# Design review: a nanobody against an HrcA C-terminal domain-containing protein

The starting design is a 118-residue nanobody that sets its CDR3 and adjoining framework against a largely helical surface. Its target is the heat-inducible transcription repressor HrcA C-terminal domain-containing protein from Candidatus Parcubacteria bacterium.

Target sequence: MLTKRQEEILKKLIEDYVKLATPISSEFFEKRHKIGISPPTIRLEFQKLTQQGFLEKPYISSGRIPTDKGYRYFVDNLLEEKIFEIEKLIEEKVEEELKFLQNLMKSLAQISKSLILSYLKKEKMVLKEGWEEILKEPEFLNKESVFKFLDFLEEFEGEIEKLKLNSGIKIYIGKENPLKAGKDFTLIVSRMKILNKEGIFALFGPTRMDYNRNIGLIKSLRRYFEKTCQRRS

Starting design: QVQLVESGGGLVQPGGSLRLSCAASGFTFRYYSFNWYRQVPGQGLEWVTSISIDGSTSYADSVKGRFTVSRDNPKSTVSLQMNSLKPEDTGVYYCMAITIVQKSSAHWGQGTQVTVSS

Predicted complex (target, then binder):
Amino acid sequence: MLTKRQEEILKKLIEDYVKLATPISSEFFEKRHKIGISPPTIRLEFQKLTQQGFLEKPYISSGRIPTDKGYRYFVDNLLEEKIFEIEKLIEEKVEEELKFLQNLMKSLAQISKSLILSYLKKEKMVLKEGWEEILKEPEFLNKESVFKFLDFLEEFEGEIEKLKLNSGIKIYIGKENPLKAGKDFTLIVSRMKILNKEGIFALFGPTRMDYNRNIGLIKSLRRYFEKTCQRRS
Amino acid sequence: QVQLVESGGGLVQPGGSLRLSCAASGFTFRYYSFNWYRQVPGQGLEWVTSISIDGSTSYADSVKGRFTVSRDNPKSTVSLQMNSLKPEDTGVYYCMAITIVQKSSAHWGQGTQVTVSS
Repeated sequence: MLTKRQEEILKKLIEDYVKLATPISSEFFEKRHKIGISPPTIRLEFQKLTQQGFLEKPYISSGRIPTDKGYRYFVDNLLEEKIFEIEKLIEEKVEEELKFLQNLMKSLAQISKSLILSYLKKEKMVLKEGWEEILKEPEFLNKESVFKFLDFLEEFEGEIEKLKLNSGIKIYIGKENPLKAGKDFTLIVSRMKILNKEGIFALFGPTRMDYNRNIGLIKSLRRYFEKTCQRRS
Repeated sequence: QVQLVESGGGLVQPGGSLRLSCAASGFTFRYYSFNWYRQVPGQGLEWVTSISIDGSTSYADSVKGRFTVSRDNPKSTVSLQMNSLKPEDTGVYYCMAITIVQKSSAHWGQGTQVTVSS
């Protein structure tokens, strides 16, 4: 367990890095955040968090970035998930089920800045939206990263029936991923009734992700489909 | 055989215009989103613009208002109109196609050189 001071520093560093995609120095952190802690103390806590494996230096003389362990700690202990009203994301008067789902997935991809995948089990249908959102991100500014991500999607689609998705939402951060090609990415996945059909909803992105937003979005979507399924059945 | 062929690059003075074209073959064009990337010498790729299957577009802040991407599904072409060109727009421009329907795949063109210099 981290101290309250360490948790505040880790949380704010993660929030900065998710937004900026640039390693965070202790000097930058101190100027940006007025948290009542002296600059020498901030530098010491950065060193401690690094030694404990929550932060790392990507190269010599750089600032710090979160590790997968740092992100995991954030998800498990520091999460302040956002709540969404999914009804407000829905275009009225969309009658065709697949068009409705595609439009909703576009909205979810835009909000989450992530690739969204829906799998409808009976139909054996995979729908994906959000390439435009993901390709803007720094992690995808080279061909190798794009191909690695495509390998991840292909592996996920091939293993989709084998994933252990009981209840709730599963979050796999970087090296936690059970899929070999997923070690550089985050996968948030849930079994879900989508338009009264058994399915899987998945969100893919870099580990540098706004977890408050994206976890909150998927939880809100799950509640929405569960409500509408019960009313219509 | 999948092919993406860029054309329309060249040397242009600052403030000038160029129109790049990406001709696609060997796949079902209407199922692909298209992207333009550029490579600045000594650096990695920079995303420039995207055009989705439904024609929705997005642009990097550095080119917004100066560049316009379009697609012509019957002709299987994507175009990038570049106006008010600056020296920092110099680079190799790549067309990239990616599908988001069913099985994902990505294809890259060979690139076309754009040089903005007096």

Numbering is sequential along each chain and follows no antibody scheme. In CDR3, Met96 rests on target Leu135, Ile98 on target Trp131 and Leu150, and Ile100 on target Lys128 and Trp131. The binder's Gln102 backbone and Ser104 hydrogen-bond to target Lys128, while Lys103 forms a salt bridge with target Glu154.

In CDR2, Ser52 meets target Glu132 and Asp54 pairs with target Lys106. In the framework, Leu45 shares a backbone hydrogen bond with target Leu141, Trp47 lies against target Lys136, and Trp108 against target Lys143 and Phe147.

All structures and binding changes here are computed predictions, not measurements. Each variant is built on the incumbent, the best design so far.

## 1. Ile100Lys

Our model suggests that Ile100Lys, in CDR3, hinders recognition of the target. Isoleucine lies against target Lys128 and Trp131, whereas the variant cannot be placed reliably. A positive charge beside the target lysine is a plausible cause. The starting design stays.

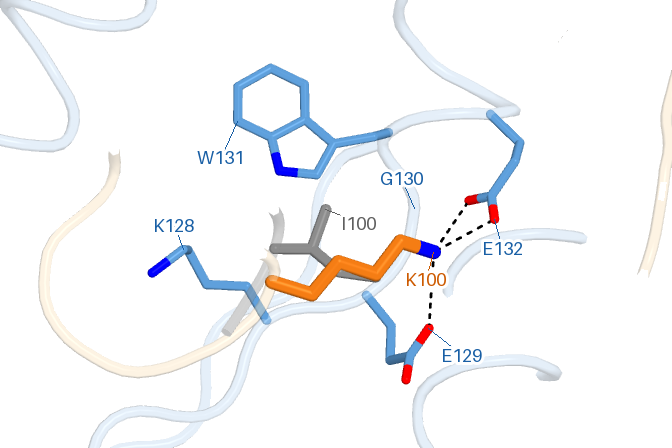
Ile100Lys, with the old side chain gray, the new one orange, and target Lys128, Glu129, Gly130, Trp131 and Glu132 blue. The close-ups each come from a single predicted structure, whose polar contacts are dashed; the description keeps to bonds found in a majority of the models.

## 2. Ser104Pro

Introduce Ser104Pro in CDR3 and predicted binding improves. Serine's hydrogen bond to target Lys128 gives way to proline packing against target Leu150, and binder Ile98 gains contact with target Leu135. The nonpolar ring probably suits this patch and may stiffen the loop. This variant becomes the incumbent.

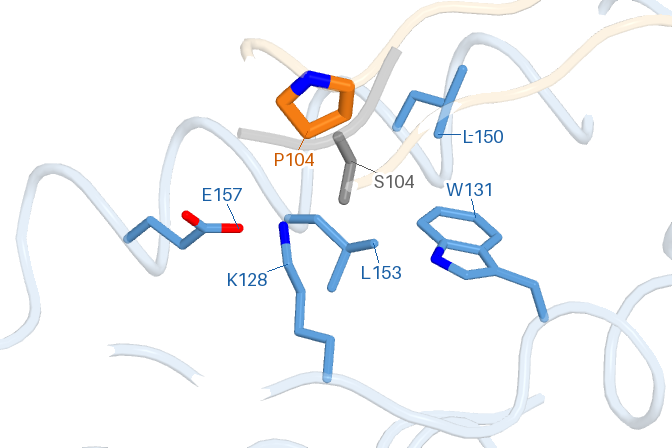
Ser104Pro with target Lys128, Trp131, Leu150, Leu153 and Glu157.

## 3. Asn35Asp, Ser50Phe, Ile100Phe

With Asn35Asp, Ser50Phe and Ile100Phe, one in each CDR, modelled binding is far weaker than the incumbent's. Binder Asn35 and Ser50 only graze target Leu135 and Glu132 respectively, while Ile100 sits against target Lys128 and Trp131. No dependable pose emerges afterward, so crowding by the rings is only a guess. All three are dropped.

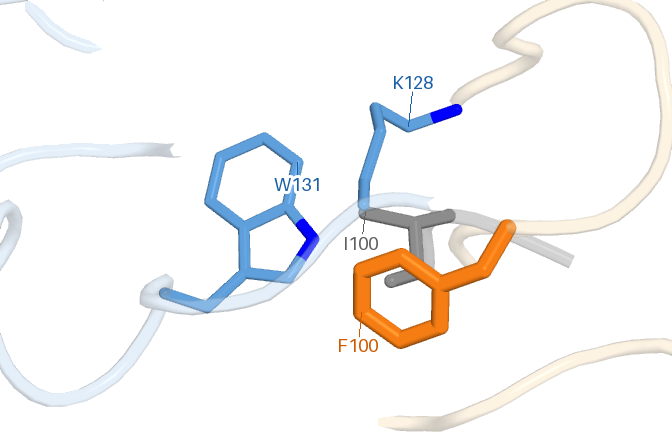
Ile100Phe with target Lys128 and Trp131.

## 4. Val101Gln, Gln102Gly

After Val101Gln and Gln102Gly, the binder is expected to gain affinity. Neither CDR3 position holds a steady target contact in the incumbent or the variant. However, binder Ile100 gains a backbone hydrogen bond to target Lys128, and Pro104 reaches target Glu154, suggesting that the loop settles differently. Both changes carry forward.

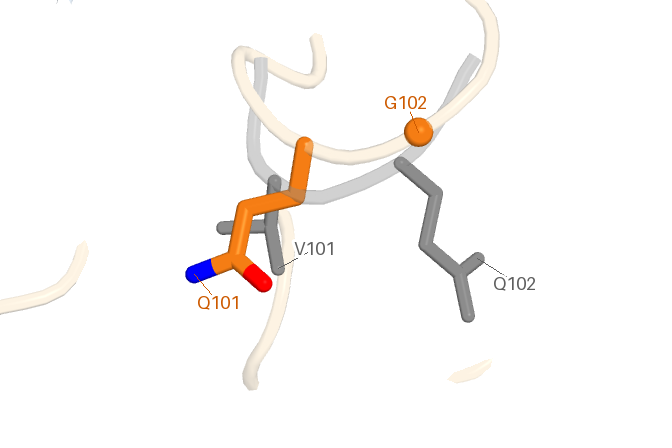
Val101Gln and Gln102Gly, with no target residue near enough to draw.

## 5. Ser105Val

Relative to the incumbent, Ser105Val gives an equivalent binder in the model. Either side chain at this CDR3 position merely brushes target Leu150, so the added nonpolar surface apparently goes unused. Serine stays.

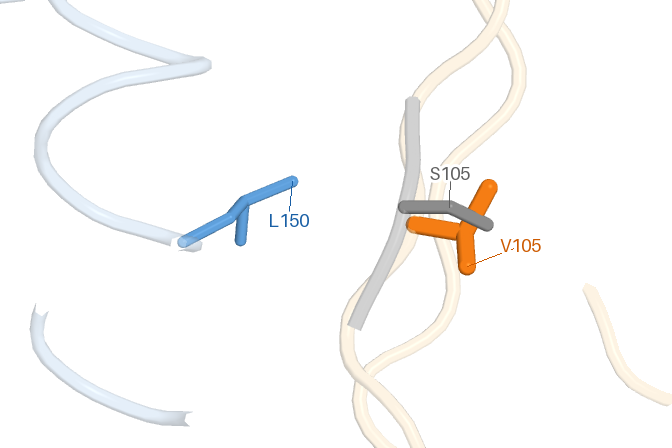
Ser105Val with target Leu150.

## 6. Lys103Tyr, Ser105Ile

Lys103Tyr with Ser105Ile: computed binding deteriorates sharply. Lysine lies against target Glu154, but tyrosine only skims target Glu154 and Glu157, and position 105 remains marginal. Binder Leu45 and Ile98 also lose their packing against target Leu141 and Leu135 respectively. Removing a positive charge near acidic residues may contribute. Neither change is kept.

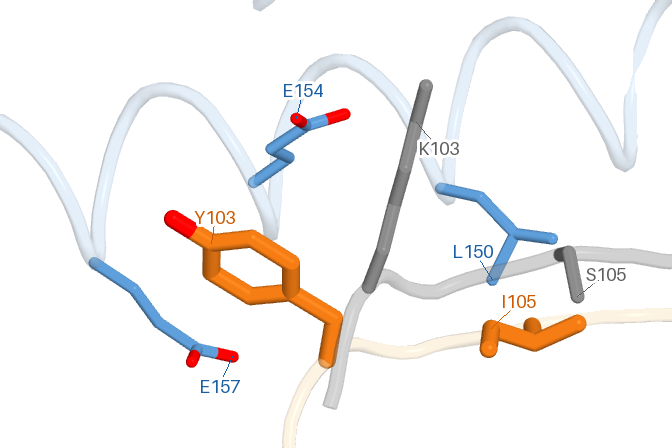
Lys103Tyr and Ser105Ile with target Leu150, Glu154 and Glu157.

## 7. Ile98Met, Lys103Tyr

Our model suggests that Ile98Met with Lys103Tyr, both in CDR3, greatly hinders recognition. Methionine retains target Trp131 and Leu150 but loses Leu135, perhaps because an unbranched chain fills the site differently. Tyrosine both contacts and hydrogen-bonds to target Glu154, without rescuing the pair. The incumbent stands.

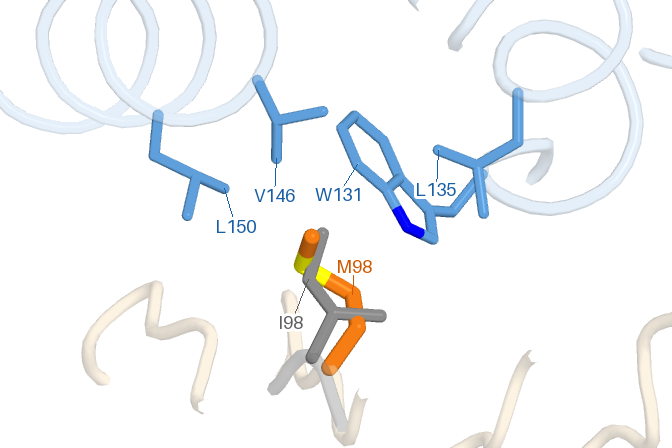
Ile98Met with target Trp131, Leu135, Val146 and Leu150.

## 8. Ser52Lys, Ile98Leu, Lys103Leu

Introduce Ser52Lys, Ile98Leu and Lys103Leu and predicted binding declines. In CDR2, lysine replaces serine's hydrogen bond to target Glu132 with salt bridges to target Glu129 and Glu132. In CDR3, Leu98 misses target Leu135, and Leu103 meets target Glu154 without a complementary charge. These losses may outweigh the new bridges, and the variant is set aside.

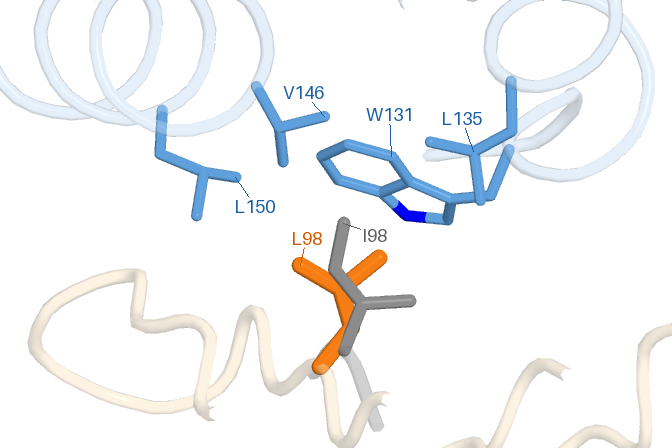
Ile98Leu with target Trp131, Leu135, Val146 and Leu150.

## 9. Ser33Tyr, Ser52Asp, Lys103Leu

In the Ser33Tyr, Ser52Asp and Lys103Leu variant, modelled binding is much weaker. CDR1 position 33, previously without a steady partner, now meets target Trp131. Binder Asp52 trades the hydrogen bond to target Glu132 for a salt bridge with target Lys106, but sits near target Glu129, which may repel it. Binder Leu103 scarcely reaches target Glu154. Nothing carries forward.

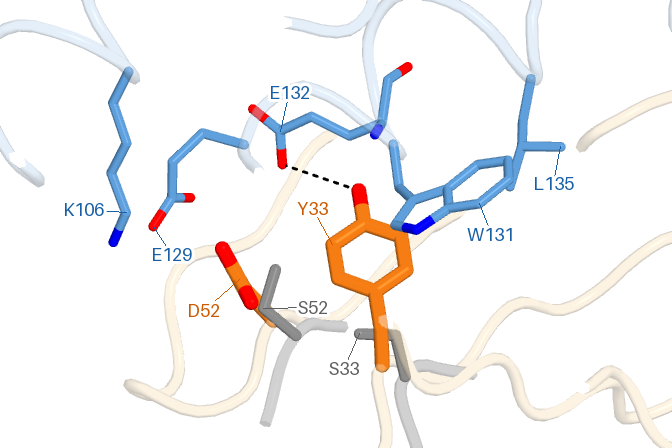
Ser33Tyr and Ser52Asp with target Lys106, Glu129, Trp131, Glu132 and Leu135.

## 10. Ile100Val

After Ile100Val, expected affinity is about level with the incumbent's. Valine preserves the backbone hydrogen bond to target Lys128 and the packing against target Trp131, and also leans on that lysine. A smaller branched side chain seems sufficient, but the incumbent is unchanged.

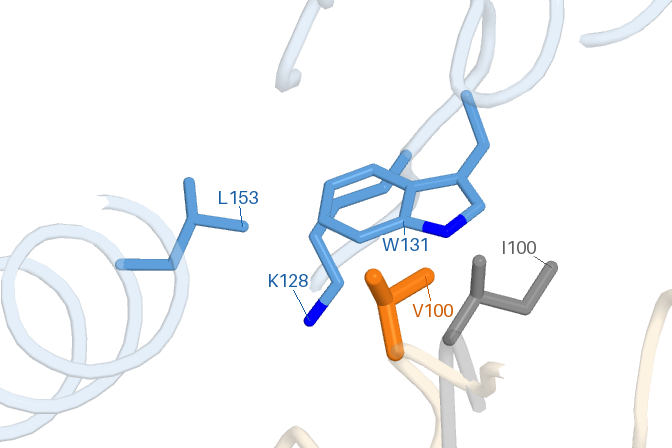
Ile100Val with target Lys128, Trp131 and Leu153.

## 11. Ser50Asn, Lys103Asn, Ser105Ile

Relative to the incumbent, Ser50Asn, Lys103Asn and Ser105Ile make a far poorer predicted binder. The serines have only glancing contacts, with target Glu132 and Leu150, so losing lysine beside target Glu154 is a reasonable suspect. Without a trustworthy pose, contacts cannot settle it. The changes are discarded.

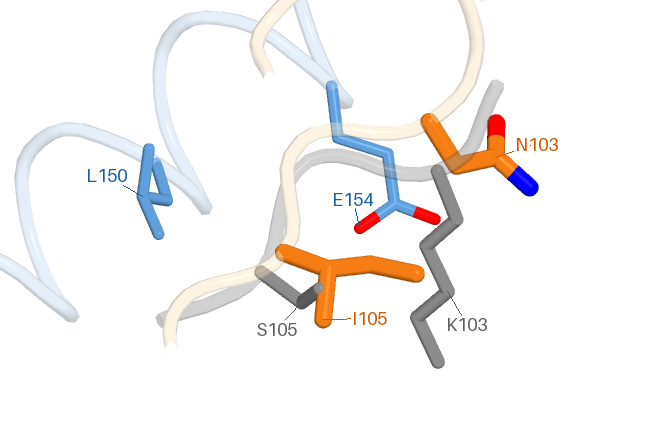
Lys103Asn and Ser105Ile with target Leu150 and Glu154.

## 12. Ser52Arg, Ile98Gln

Ser52Arg with Ile98Gln: computed binding falls steeply. Bulky arginine replaces the serine bonded to target Glu132, and polar glutamine replaces the isoleucine lodged among target Trp131, Leu135 and Leu150. An amide probably suits that hydrophobic site poorly, though the variant's placement is uncertain. The incumbent remains.

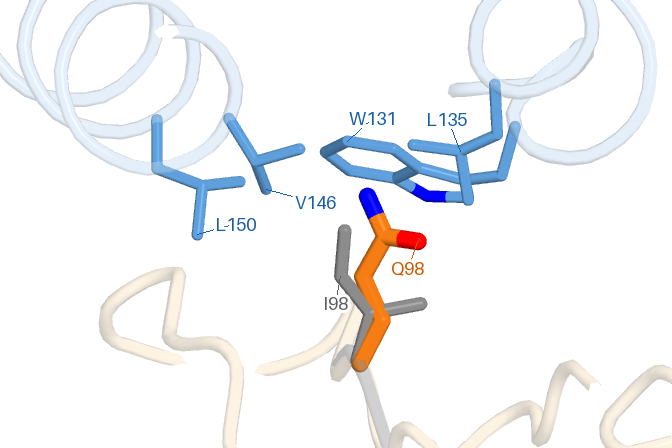
Ile98Gln, laid onto the earlier design's pose, with target Trp131, Leu135, Val146 and Leu150.

## 13. Thr99Ile

Our model suggests that Thr99Ile, in CDR3, leaves recognition about the same. Neither residue steadily engages the target. Binder Ile98 loses contact with target Leu150, and Pro104 with target Glu154; the contacts do not explain why this costs so little. The change is not adopted.

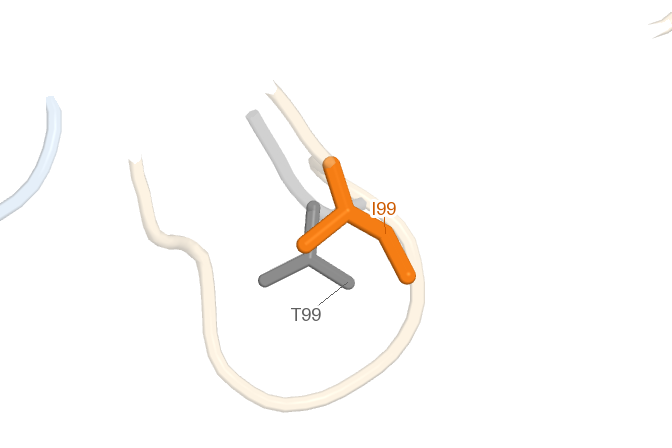
Thr99Ile, with no target residue near enough to draw.

## 14. Ser58Ala, Pro104Thr, Ser105Trp

Introduce Ser58Ala, Pro104Thr and Ser105Trp and the prediction is a large decline in binding. In CDR2, Ala58 firms up a faint contact with target Glu132, while CDR3's Trp105 finds no steady partner. Binder Thr104 exchanges proline's packing against target Leu150, Leu153 and Glu154 for contact with target Trp131 and hydrogen bonds to target Lys128 and Glu157.

Binder Leu45 rearranges its contacts, and Met96 and Ile98 both lose target Leu135. The new polar bonds apparently cannot replace the hydrophobic packing. The variant is rejected.

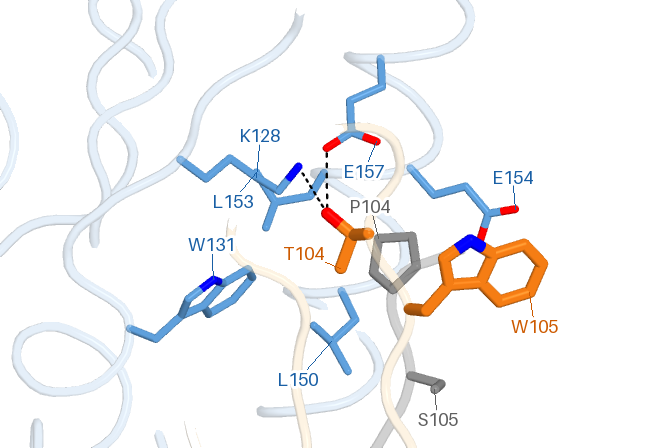
Pro104Thr and Ser105Trp with target Lys128, Trp131, Leu150, Leu153, Glu154 and Glu157.

## 15. Asn35His, Thr99Ile, Ile100Val

In the Asn35His, Thr99Ile and Ile100Val variant, modelled binding is stronger than the incumbent's. In CDR1, histidine rests against target Glu132 and Leu135, where asparagine only grazes the leucine. The binder backbone at Ile99 and Val100 now hydrogen-bonds to target Trp131, replacing position 100's bond to target Lys128. Framework Tyr37 bonds to the backbone of target Leu135, and binder Gln101 settles against target Leu127 and Lys128.

Each CDR3 change is neutral alone, which points to histidine or to the combination; Asn35His is not tested separately. All three carry forward.

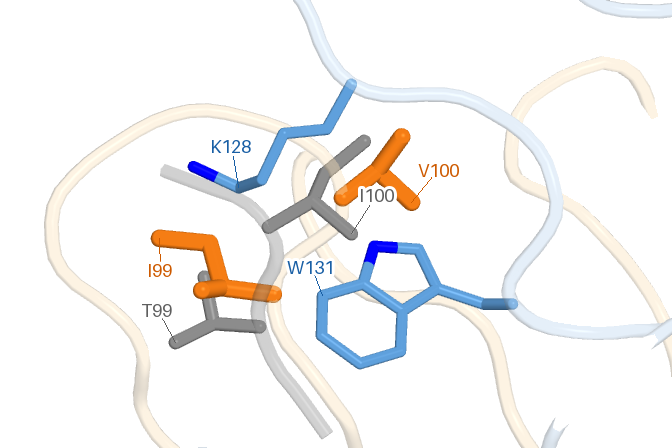
Thr99Ile and Ile100Val with target Lys128 and Trp131.

## 16. Ser105Val

After Ser105Val, the binder shows predicted parity in affinity with the new incumbent. Both residues again make only slight contact with target Leu150, consistent with a position at the rim. Serine is retained.

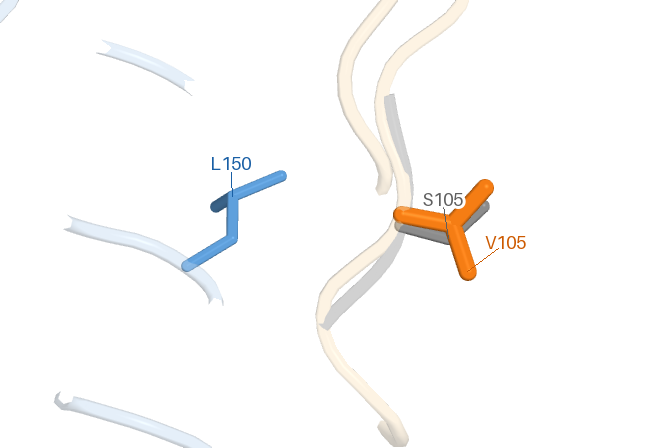
Ser105Val beside target Leu150.

## 17. Ser33Arg, Ser50Asp, Ser105Arg

Relative to the incumbent, Ser33Arg, Ser50Asp and Ser105Arg yield a comparable binder in the model. Binder Arg33 turns faint contacts with target Trp131 and Glu132 into packing and a salt bridge to the glutamate. However, position 50 loosens its hold on target Glu132, binder Asp54 loses its bridge to target Lys106, and Arg105 only brushes target Leu150. Gains and losses may cancel, and the incumbent stays.

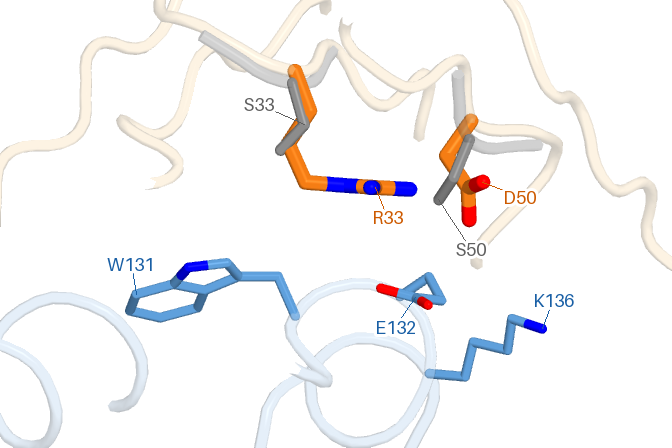
Ser33Arg and Ser50Asp with target Trp131, Glu132 and Lys136.

## The resulting design and what the target wants

The best design is variant 15, carrying Asn35His, Thr99Ile, Ile100Val, Val101Gln, Gln102Gly and Ser104Pro. It is predicted to bind far better than the start, with a confidently modelled interface.

Final design: QVQLVESGGGLVQPGGSLRLSCAASGFTFRYYSFHWYRQVPGQGLEWVTSISIDGSTSYADSVKGRFTVSRDNPKSTVSLQMNSLKPEDTGVYYCMAIIVQGKPSAHWGQGTQVTVSS

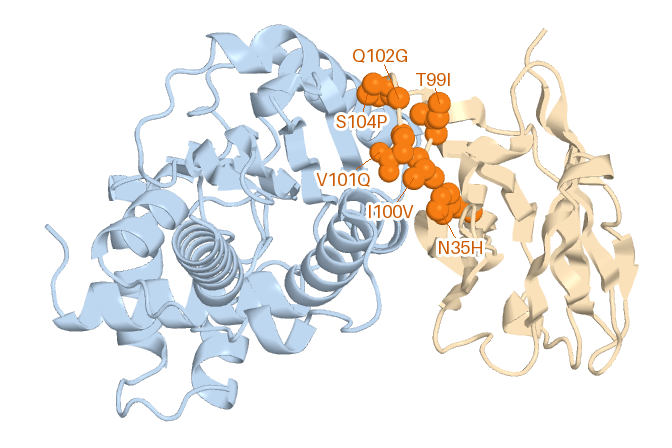
The whole final complex, with the target pale blue, the binder pale orange and side chains that differ from the start as orange spheres.

The predictions favor close nonpolar packing over target Trp131, Leu135, Leu150 and Leu153. The binder supplies it through Met96, Ile98, Pro104 and isoleucine or valine at 100, with His35 alongside. Backbone hydrogen bonds from binder positions 99 to 102 secure the loop to target Trp131 and Lys128.

Around this core, the favored design keeps Lys103 opposite target Glu154 and Asp54 opposite target Lys106. Framework Tyr37, Leu45, Trp47 and Trp108 extend the interface with aromatic and aliphatic surface. Binder position 105 tolerates valine but offers no evident gain.

The predictions argue against lysine at binder position 100. They also discourage replacing Ile98, Lys103 or Pro104, although that evidence comes only from combined changes. Avoid gaining salt bridges or hydrogen bonds at the expense of the core: every variant in which position 98 loses target Leu135 is predicted to bind more weakly.